Q: The target is a polymerase nucleotidyl transferase domain-containing protein: MVSLLPGEPSGHQNGSMTSTTASKPIEPRLAGMVAGIRQLIPAADVRLFGSRARGDGRADSDVDLLITVPDAWLAQRDRFGLLADLWGAVAQPDLSVDLVLHSSSEVARRAKEPGSLVYEAMREGVLLDGQA

The starting binder is a nanobody, numbered sequentially like the target: QVQLQESGGGLVQAGGSLRLSCAASGSILSIELADWDRQAPGKQRELVATINSRDRTDYADSVKGRFTISRDNAKNTVYLQMNSLKPEDTAVYYCNAVIRLGIRDFESYWGQGTQVTVSS

Predicted complex (target, then binder):
Amino acid sequence: MVSLLPGEPSGHQNGSMTSTTASKPIEPRLAGMVAGIRQLIPAADVRLFGSRARGDGRADSDVDLLITVPDAWLAQRDRFGLLADLWGAVAQPDLSVDLVLHSSSEVARRAKEPGSLVYEAMREGVLLDGQA
Amino acid sequence: QVQLQESGGGLVQAGGSLRLSCAASGSILSIELADWDRQAPGKQRELVATINSRDRTDYADSVKGRFTISRDNAKNTVYLQMNSLKPEDTAVYYCNAVIRLGIRDFESYWGQGTQVTVSS
């Protein structure tokens, strides 16, 4: 089997060699944010949305993250305290990060509501699996 | 010490308006996220409206089109303009915020609540 066909390693490729399990490395700062979030919430799903997910963001555009956590885990916690900790874990001196935190049930419900941030994030967002 | 203080609650007739204020006192860099929650007697606390540092907002379905959340960074204050009030809007309204105190220093705060009563 020959793997030397011309092609791009990125996820929006021109139809070169297929890899169904490997994804392109995400930006190191994004990978660091995901790692920080998962250190606080190991079961968290992290989804990038907004201009960076659409591909029309600038280098200084805000990072918009939807953090989805299991219902039972979140129910036993102070939501705003957790958000403060998450912001502390992802903060960058020269880059704004916007965090949206919901339980899995809330995400499922709000994903059906046109105009909600979750609806936007599900339409355009990219799930970040923590691979640098 | 940072504290959140709600004001502007009171008694109003159905169809009327109120404006709630939530002022952050103390030395802060910014309000990163604020919301207004409410709790009616015998009910669970529910989110009413939220606003982030970029003025991105969201609302509970029951208040969309009637309530508007906003903020004034110069005064470190978040507002809830409540129009077309209904008896079911009767509740204690709470302001909650995530506040940036330093480059990587974020803390959460809660107000003590302000009563809104809407009479039929």
């Amino acid at each position: 089997m020959v793997s030397l066909l011309p092609g791009e390693p990125s996820g929006h490729q021109n139809g070169s060699m297929t890899s169904t399990t490997a994804s392109k490395p995400i930006e190191p700062r994004l990978a660091g944010m995901v790692a920080g979030i998962r250190q606080l919430i190991p079961a968290a799903d992290v989804r990038l949305f907004g201009s960076r997910a659409r591909g029309d963001g600038r280098a200084d555009s805000d990072v918009d993250l939807l953090i989805t956590v299991p219902d039972a885990w979140l129910a036993q916690r102070d939501r705003f305290g957790l958000l403060a900790d998450l912001w502390g874990a992802v903060a960058q001196p020269d880059l704004s990060v916007d965090l949206v935190l919901h339980s899995s049930s809330e995400v499922a419900r709000r994903a059906k509501e046109p105009g909600s941030l979750v609806y936007e994030a599900m339409r355009e967002g990219v799930l970040l699996d923590g691979q640098a | 010490q940072v504290q959140l203080q709600e004001s502007g609650g009171g008694l109003v007739q159905a169809g009327g308006s109120l404006r709630l204020s939530c002022a952050a006192s103390g030395s802060i860099l910014s309000i990163e996220l604020a919301d207004w929650d409410r709790q009616a007697p015998g009910k669970q606390r529910e989110l009413v409206a939220t606003i982030n540092s970029r003025d991105r907002t969201d609302y509970a379905d029951s208040v969309k089109g009637r309530f508007t959340i906003s903020r004034d960074n110069a005064k470190n204050t978040v507002y809830l303009q409540m129009n077309s009030l209904k008896p079911e809007d009767t509740a204690v309204y709470y302001c909650n915020a995530v506040i940036r105190l330093g480059i990587r220093d974020f803390e959460s705060y809660w107000g003590q609540g302000t009563q809104v009563t809407v009479s039929s």

A: All structures and binding effects here are computed predictions, not experimental measurements.

Q: Arg54Pro replaces a binder CDR2 arginine that forms salt bridges with target Asp62, Asp64 and Asp98. Would swapping the starting design for this mutant improve our hit?

A: No, it is a large predicted setback. No reliable binding pose emerges. Proline removes the charge facing three aspartates and restricts the loop's backbone, and either effect could be responsible. The starting design remains the incumbent.

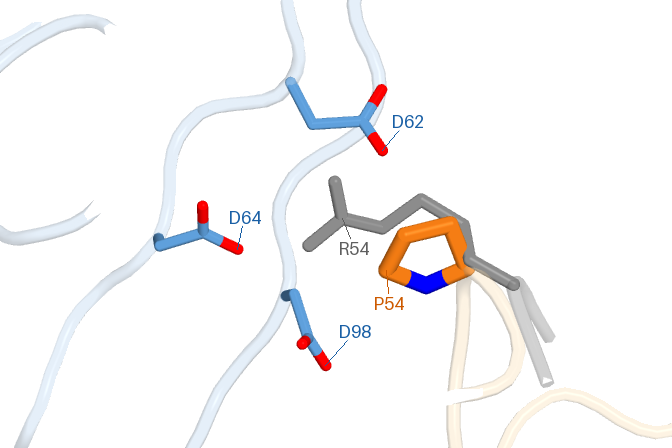
Arg54Pro is overlaid on the earlier pose, with the old side chain gray, the new one orange, and target Asp62, Asp64 and Asp98 blue. Each close-up shows one of several predicted models, with close polar atoms joined by dashes; some don't hold up in repeat predictions, and the text doesn't count them.

Q: Binder Arg56 pairs with target Asp64 and Asp98 and rests against Leu117, while binder Glu107 grazes target Ala84. True or false: Arg56Lys + Glu107Thr makes a weaker binder.

A: True, it is predicted to become weaker, so neither change stays. Lys56 keeps both salt bridges but loses Leu117, and Thr107 still only grazes Ala84. The lost packing may matter, but the two changes cannot be separated here.

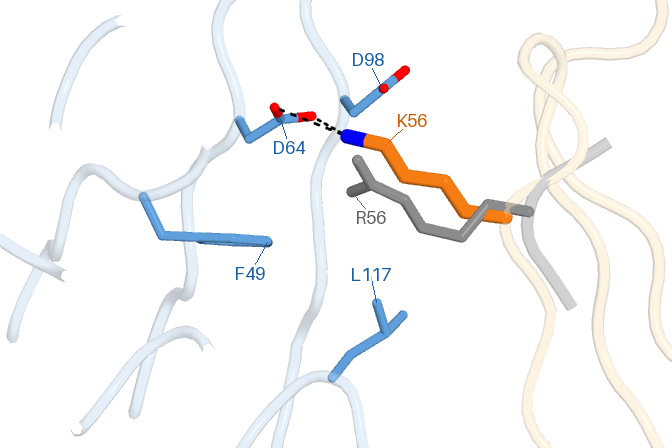
Arg56Lys is shown with target Phe49, Asp64, Asp98 and Leu117.

Q: Binder Ser53, in CDR2, has no lasting contact with the target. Is binding diminished in the Ser53Arg mutant?

A: No, predicted binding is enhanced, and this becomes the incumbent. Arg53 forms salt bridges with target Asp62 and Asp98, so added positive charge probably suits this acidic patch. Other contacts shift: binder Asn52 and Arg56 lose their bonds to Asp98, while binder Arg56 and Lys64 pair with target Glu120 and Glu113, respectively. Binder Glu32 ends up near the like-charged Asp98.

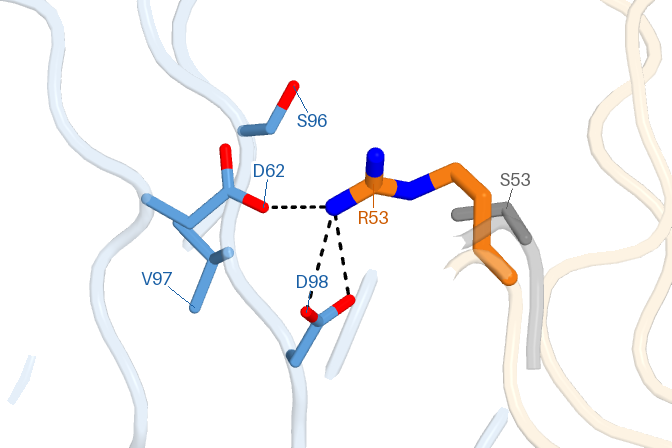
Ser53Arg is shown with target Asp62, Ser96, Val97 and Asp98.

Q: Binder Asn52, also in CDR2, now only brushes target Asp98. Would swapping the incumbent for the Asn52Tyr mutant improve our hit?

A: No, the prediction is a lateral move, and Asn52 stays. The tyrosine lies against target Val100 and Leu117, and binder Glu32 no longer sits close to Asp98. Binder Arg53 gains packing with Asp98 but loses its bridge to Asp62, so gains and losses may cancel.

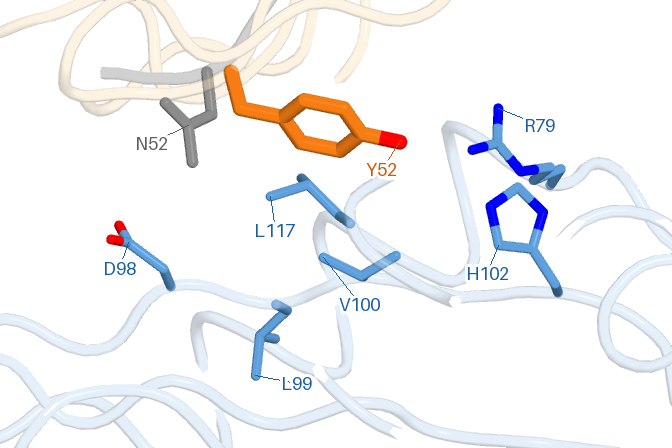
Asn52Tyr is shown with target Arg79, Asp98, Leu99, Val100, His102 and Leu117.

Q: Binder Asp58, in CDR2, touches target Leu117 and hydrogen-bonds to its backbone. True or false: Asp58Glu weakens the binder.

A: False; its computed binding barely shifts, and the incumbent stands. Glu58 still touches Leu117 but lacks the hydrogen bond, and binder Arg56 loses its bridge to target Glu120. Keeping the negative charge may be enough here.

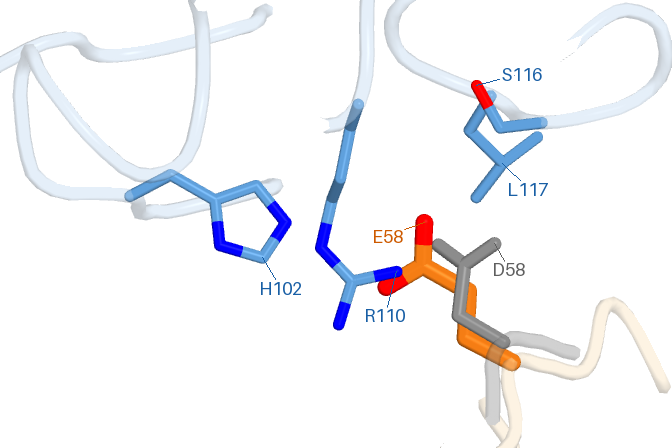
Asp58Glu is shown with target His102, Arg110, Ser116 and Leu117.

Q: Binder Arg53 pairs with target Asp62 and Asp98. Is binding diminished in the Arg53Leu mutant?

A: Yes, predicted binding is greatly diminished, so Arg53 stays. There is no dependable pose to inspect. Lost charge seems an incomplete explanation, since the starting design docks with serine here. A greasy side chain beside carboxylates that need water or polar partners probably adds its own cost.

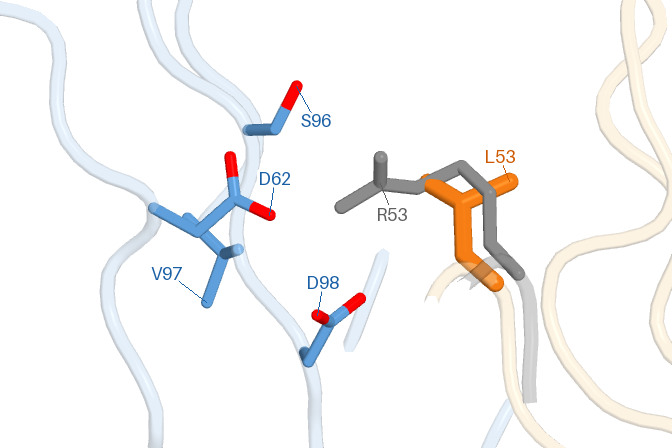
Arg53Leu is overlaid on the earlier pose beside target Asp62, Ser96, Val97 and Asp98.

Q: Binder Val98, in CDR3, nestles against Phe80, Ala84 and Trp87 on a target helix. Would the Val98Phe mutant improve on the incumbent?

A: No, it is a severe predicted setback, and Val98 is retained. The mutant finds no convincing placement on the target. Both residues are hydrophobic, so the likely problem is a ring too large for the space valine fills.

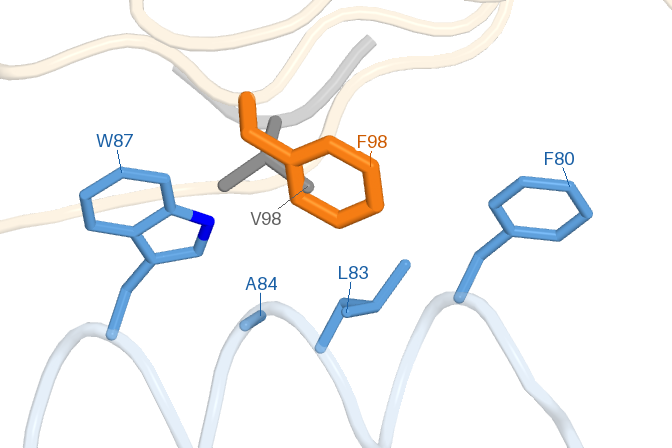
Val98Phe is shown with target Phe80, Leu83, Ala84 and Trp87.

Q: Binder Glu32, in CDR1, leans on target Trp87 near Asp98, and binder Asp58 holds target Leu117 through packing and a backbone hydrogen bond. True or false: Glu32Met + Asp58Glu makes a weaker binder.

A: False, it is predicted to become stronger, and both changes enter the incumbent. Met32 keeps the Trp87 contact without placing a negative charge near Asp98. Glu58 bridges to target Arg110, touches Ser116 and bonds to the Leu117 backbone. Asp58Glu alone makes little difference, which points toward relief of repulsion at position 32, though the changes may act together.

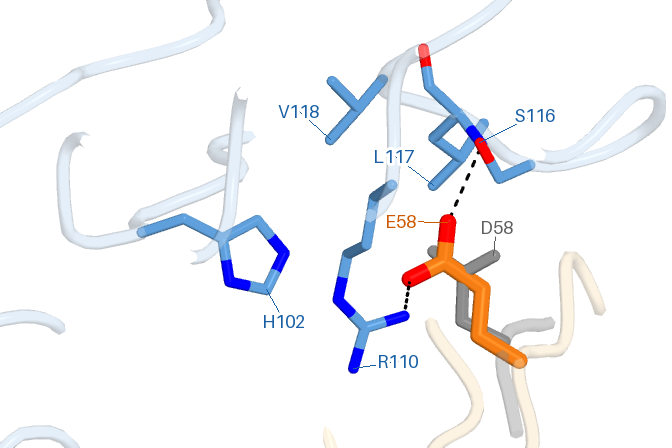
Asp58Glu is shown with target His102, Arg110, Ser116, Leu117 and Val118.

Q: Binder Leu33, in CDR1, contacts target Phe80 and Trp87, while binder Arg56 lies against target Leu117 and pairs with Glu120. Is binding diminished in the Leu33Ala + Arg56Phe mutant?

A: Yes, modelled binding is diminished, and the pair is dropped. Ala33 reaches Phe80 but not Trp87, and Phe56 keeps Leu117 without the salt bridge. Reduced hydrophobic coverage, lost charge or both could explain it.

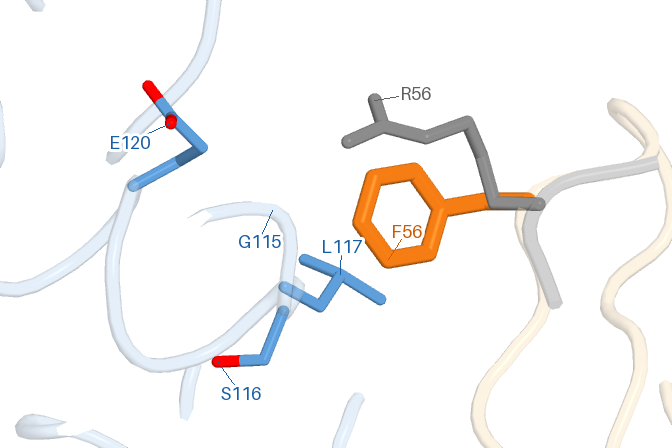
Arg56Phe is shown with target Gly115, Ser116, Leu117 and Glu120.

Q: Arg56Leu + Ser108Thr alters that same arginine and a binder CDR3 serine resting on target Phe80. Would swapping the incumbent for this mutant improve our hit?

A: No, a setback is predicted, so the incumbent holds. Leu56 still meets Leu117 and Thr108 still meets Phe80. However, the Glu120 bridge disappears, as does binder Glu58's hydrogen bond to Leu117. These polar losses are a plausible cause, although threonine may contribute.

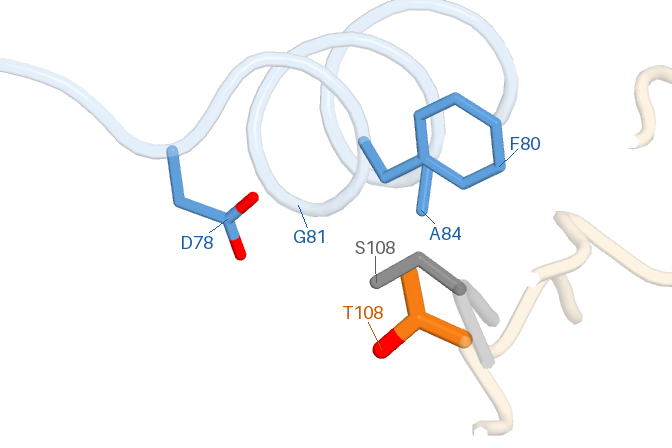
Ser108Thr is shown with target Asp78, Phe80, Gly81 and Ala84.

Q: Binder Glu58 engages target Arg110, Ser116 and Leu117, and binder Ile103, in CDR3, sits against target Pro93. True or false: Glu58Thr + Ile103Tyr weakens the binder.

A: True, it is expected to bind more weakly, and neither change is kept. Tyr103 spreads across target Ala91, Gln92 and Pro93, but Thr58 makes no persistent contact. Losing the acid's interactions may outweigh whatever the larger ring offers.

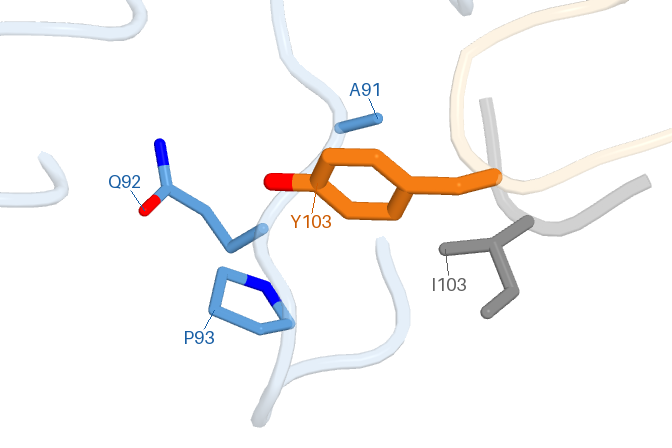
Ile103Tyr is shown with target Ala91, Gln92 and Pro93.

Q: Binder Arg53 bridges to target Asp62 and Asp98, and binder Glu107 only skims target Ala84. Is binding diminished in the Arg53Ser + Glu107Lys mutant?

A: No, predicted binding is essentially undiminished, though the incumbent stays. Ser53 hydrogen-bonds to Asp98, and Lys107 hardly meets Ala84. Given arginine's earlier advantage, the contacts don't fully explain this. Perhaps its charge matters less once binder Glu32 is gone, or Lys107 compensates through overall charge.

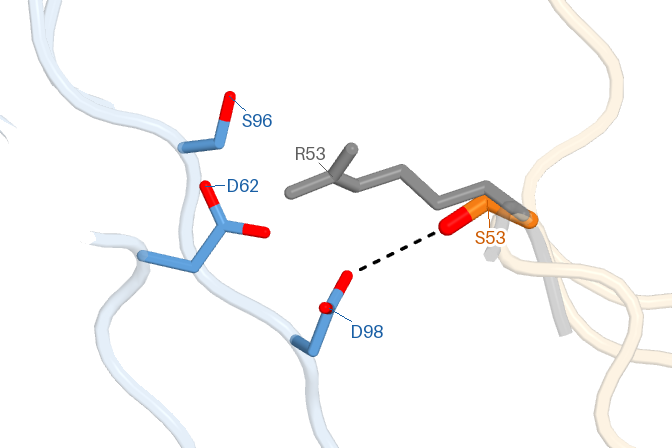
Arg53Ser is shown with target Asp62, Ser96 and Asp98.

Q: In the binder's CDR3, Asn96 touches target Phe80, and Phe106 covers target Ala84, Trp87, Gly88 and Ala91. Would adopting Asn96Val + Phe106Met improve our hit?

A: No, it is a computed setback and is set aside. Val96 maintains the Phe80 contact, while Met106 reaches only Ala84 and Trp87. Small residues such as Gly88 and Ala91 leave a shallow surface that a broad ring probably covers better, though the valine's effect isn't isolated.

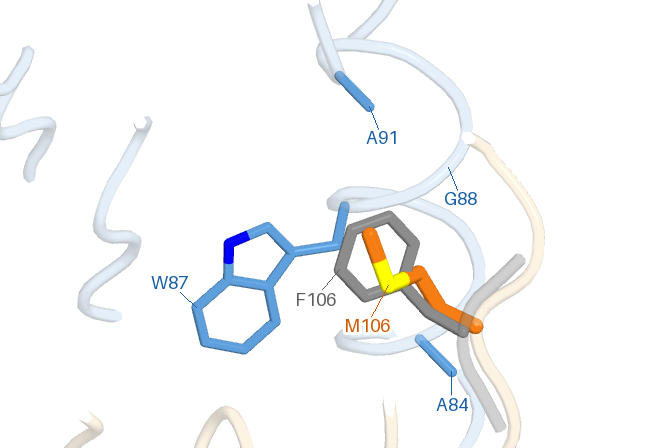
Phe106Met is shown with target Ala84, Trp87, Gly88 and Ala91.

Q: Ala97Leu + Phe106Leu replaces that same ring and a binder CDR3 alanine that scarcely reaches target Phe80. True or false: this makes a weaker binder.

A: True, it is predicted to become far weaker, and both changes are discarded. With no trustworthy pose, contacts cannot tell us why. Leu106 may cover less of the helix, while extra bulk at position 97 may distort the base of the loop.

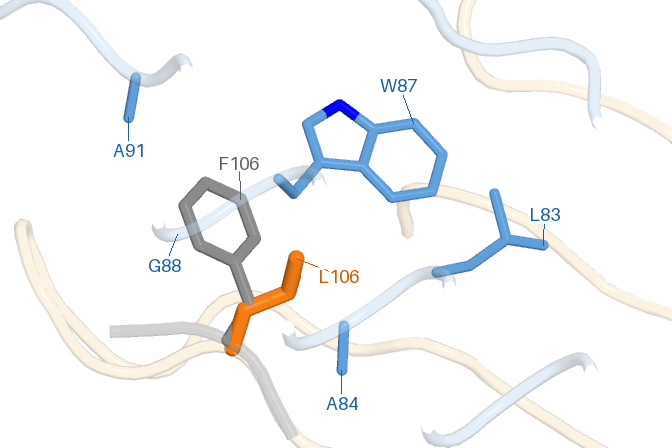
Phe106Leu is overlaid on the earlier pose beside target Leu83, Ala84, Trp87, Gly88 and Ala91.

Q: Binder Arg56 contacts target Leu117 and Glu120. Is binding diminished with Arg56Lys alone?

A: No, modelled binding is about the same, and the incumbent keeps arginine. Lys56 retains Leu117 and trades the Glu120 bridge for a hydrogen bond to the backbone of target Gly115, so that bridge appears dispensable. This casts suspicion on Glu107Thr in the earlier pairing, although position 56 has different partners in that design.

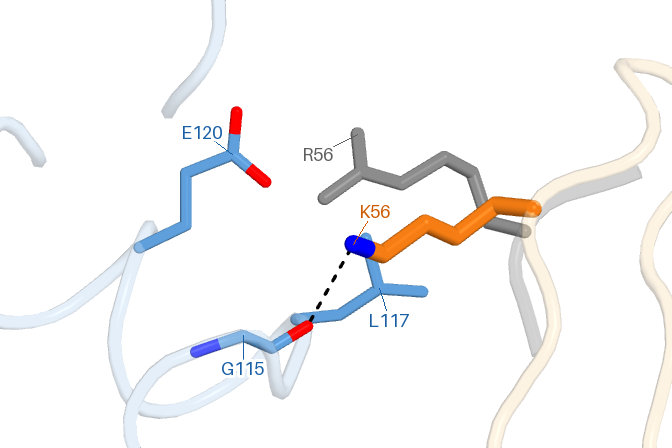
Arg56Lys is shown with target Gly115, Leu117 and Glu120.

Q: Which design comes out best overall?

A: The Glu32Met + Ser53Arg + Asp58Glu mutant, which has a confidently modelled interface and is predicted to bind better than the start: QVQLQESGGGLVQAGGSLRLSCAASGSILSIMLADWDRQAPGKQRELVATINRRDRTEYADSVKGRFTISRDNAKNTVYLQMNSLKPEDTAVYYCNAVIRLGIRDFESYWGQGTQVTVSS

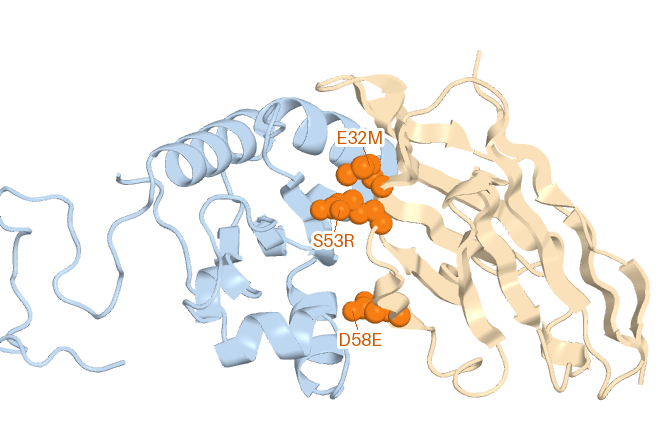
The final complex shows the target in pale blue and the binder in pale orange, with side chains that differ from the start as orange spheres.

Q: What does this target want from a binder?

A: The predictions favor well-fitted hydrophobic side chains along the target surface from Phe80 to Pro93. The binder supplies an uncharged Met32, along with Leu33, a compact Val98, Ile103 and an aromatic Phe106.

At target Asp62, Asp64 and Asp98, they favor positive charge from binder Arg54 and Arg53, though serine can serve at 53 in some backgrounds. Around target Leu117, they favor arginine or lysine at binder position 56 and an acid at 58, within reach of target Arg110.

On the binder, they argue most clearly against proline at 54, leucine at 53 and a bulky ring at 98. Paired changes suggest, less certainly, avoiding an acid at 32, a smaller residue at 33, hydrophobic residues at 56, loss of the acid at 58, added bulk at 97 and loss of the ring at 106.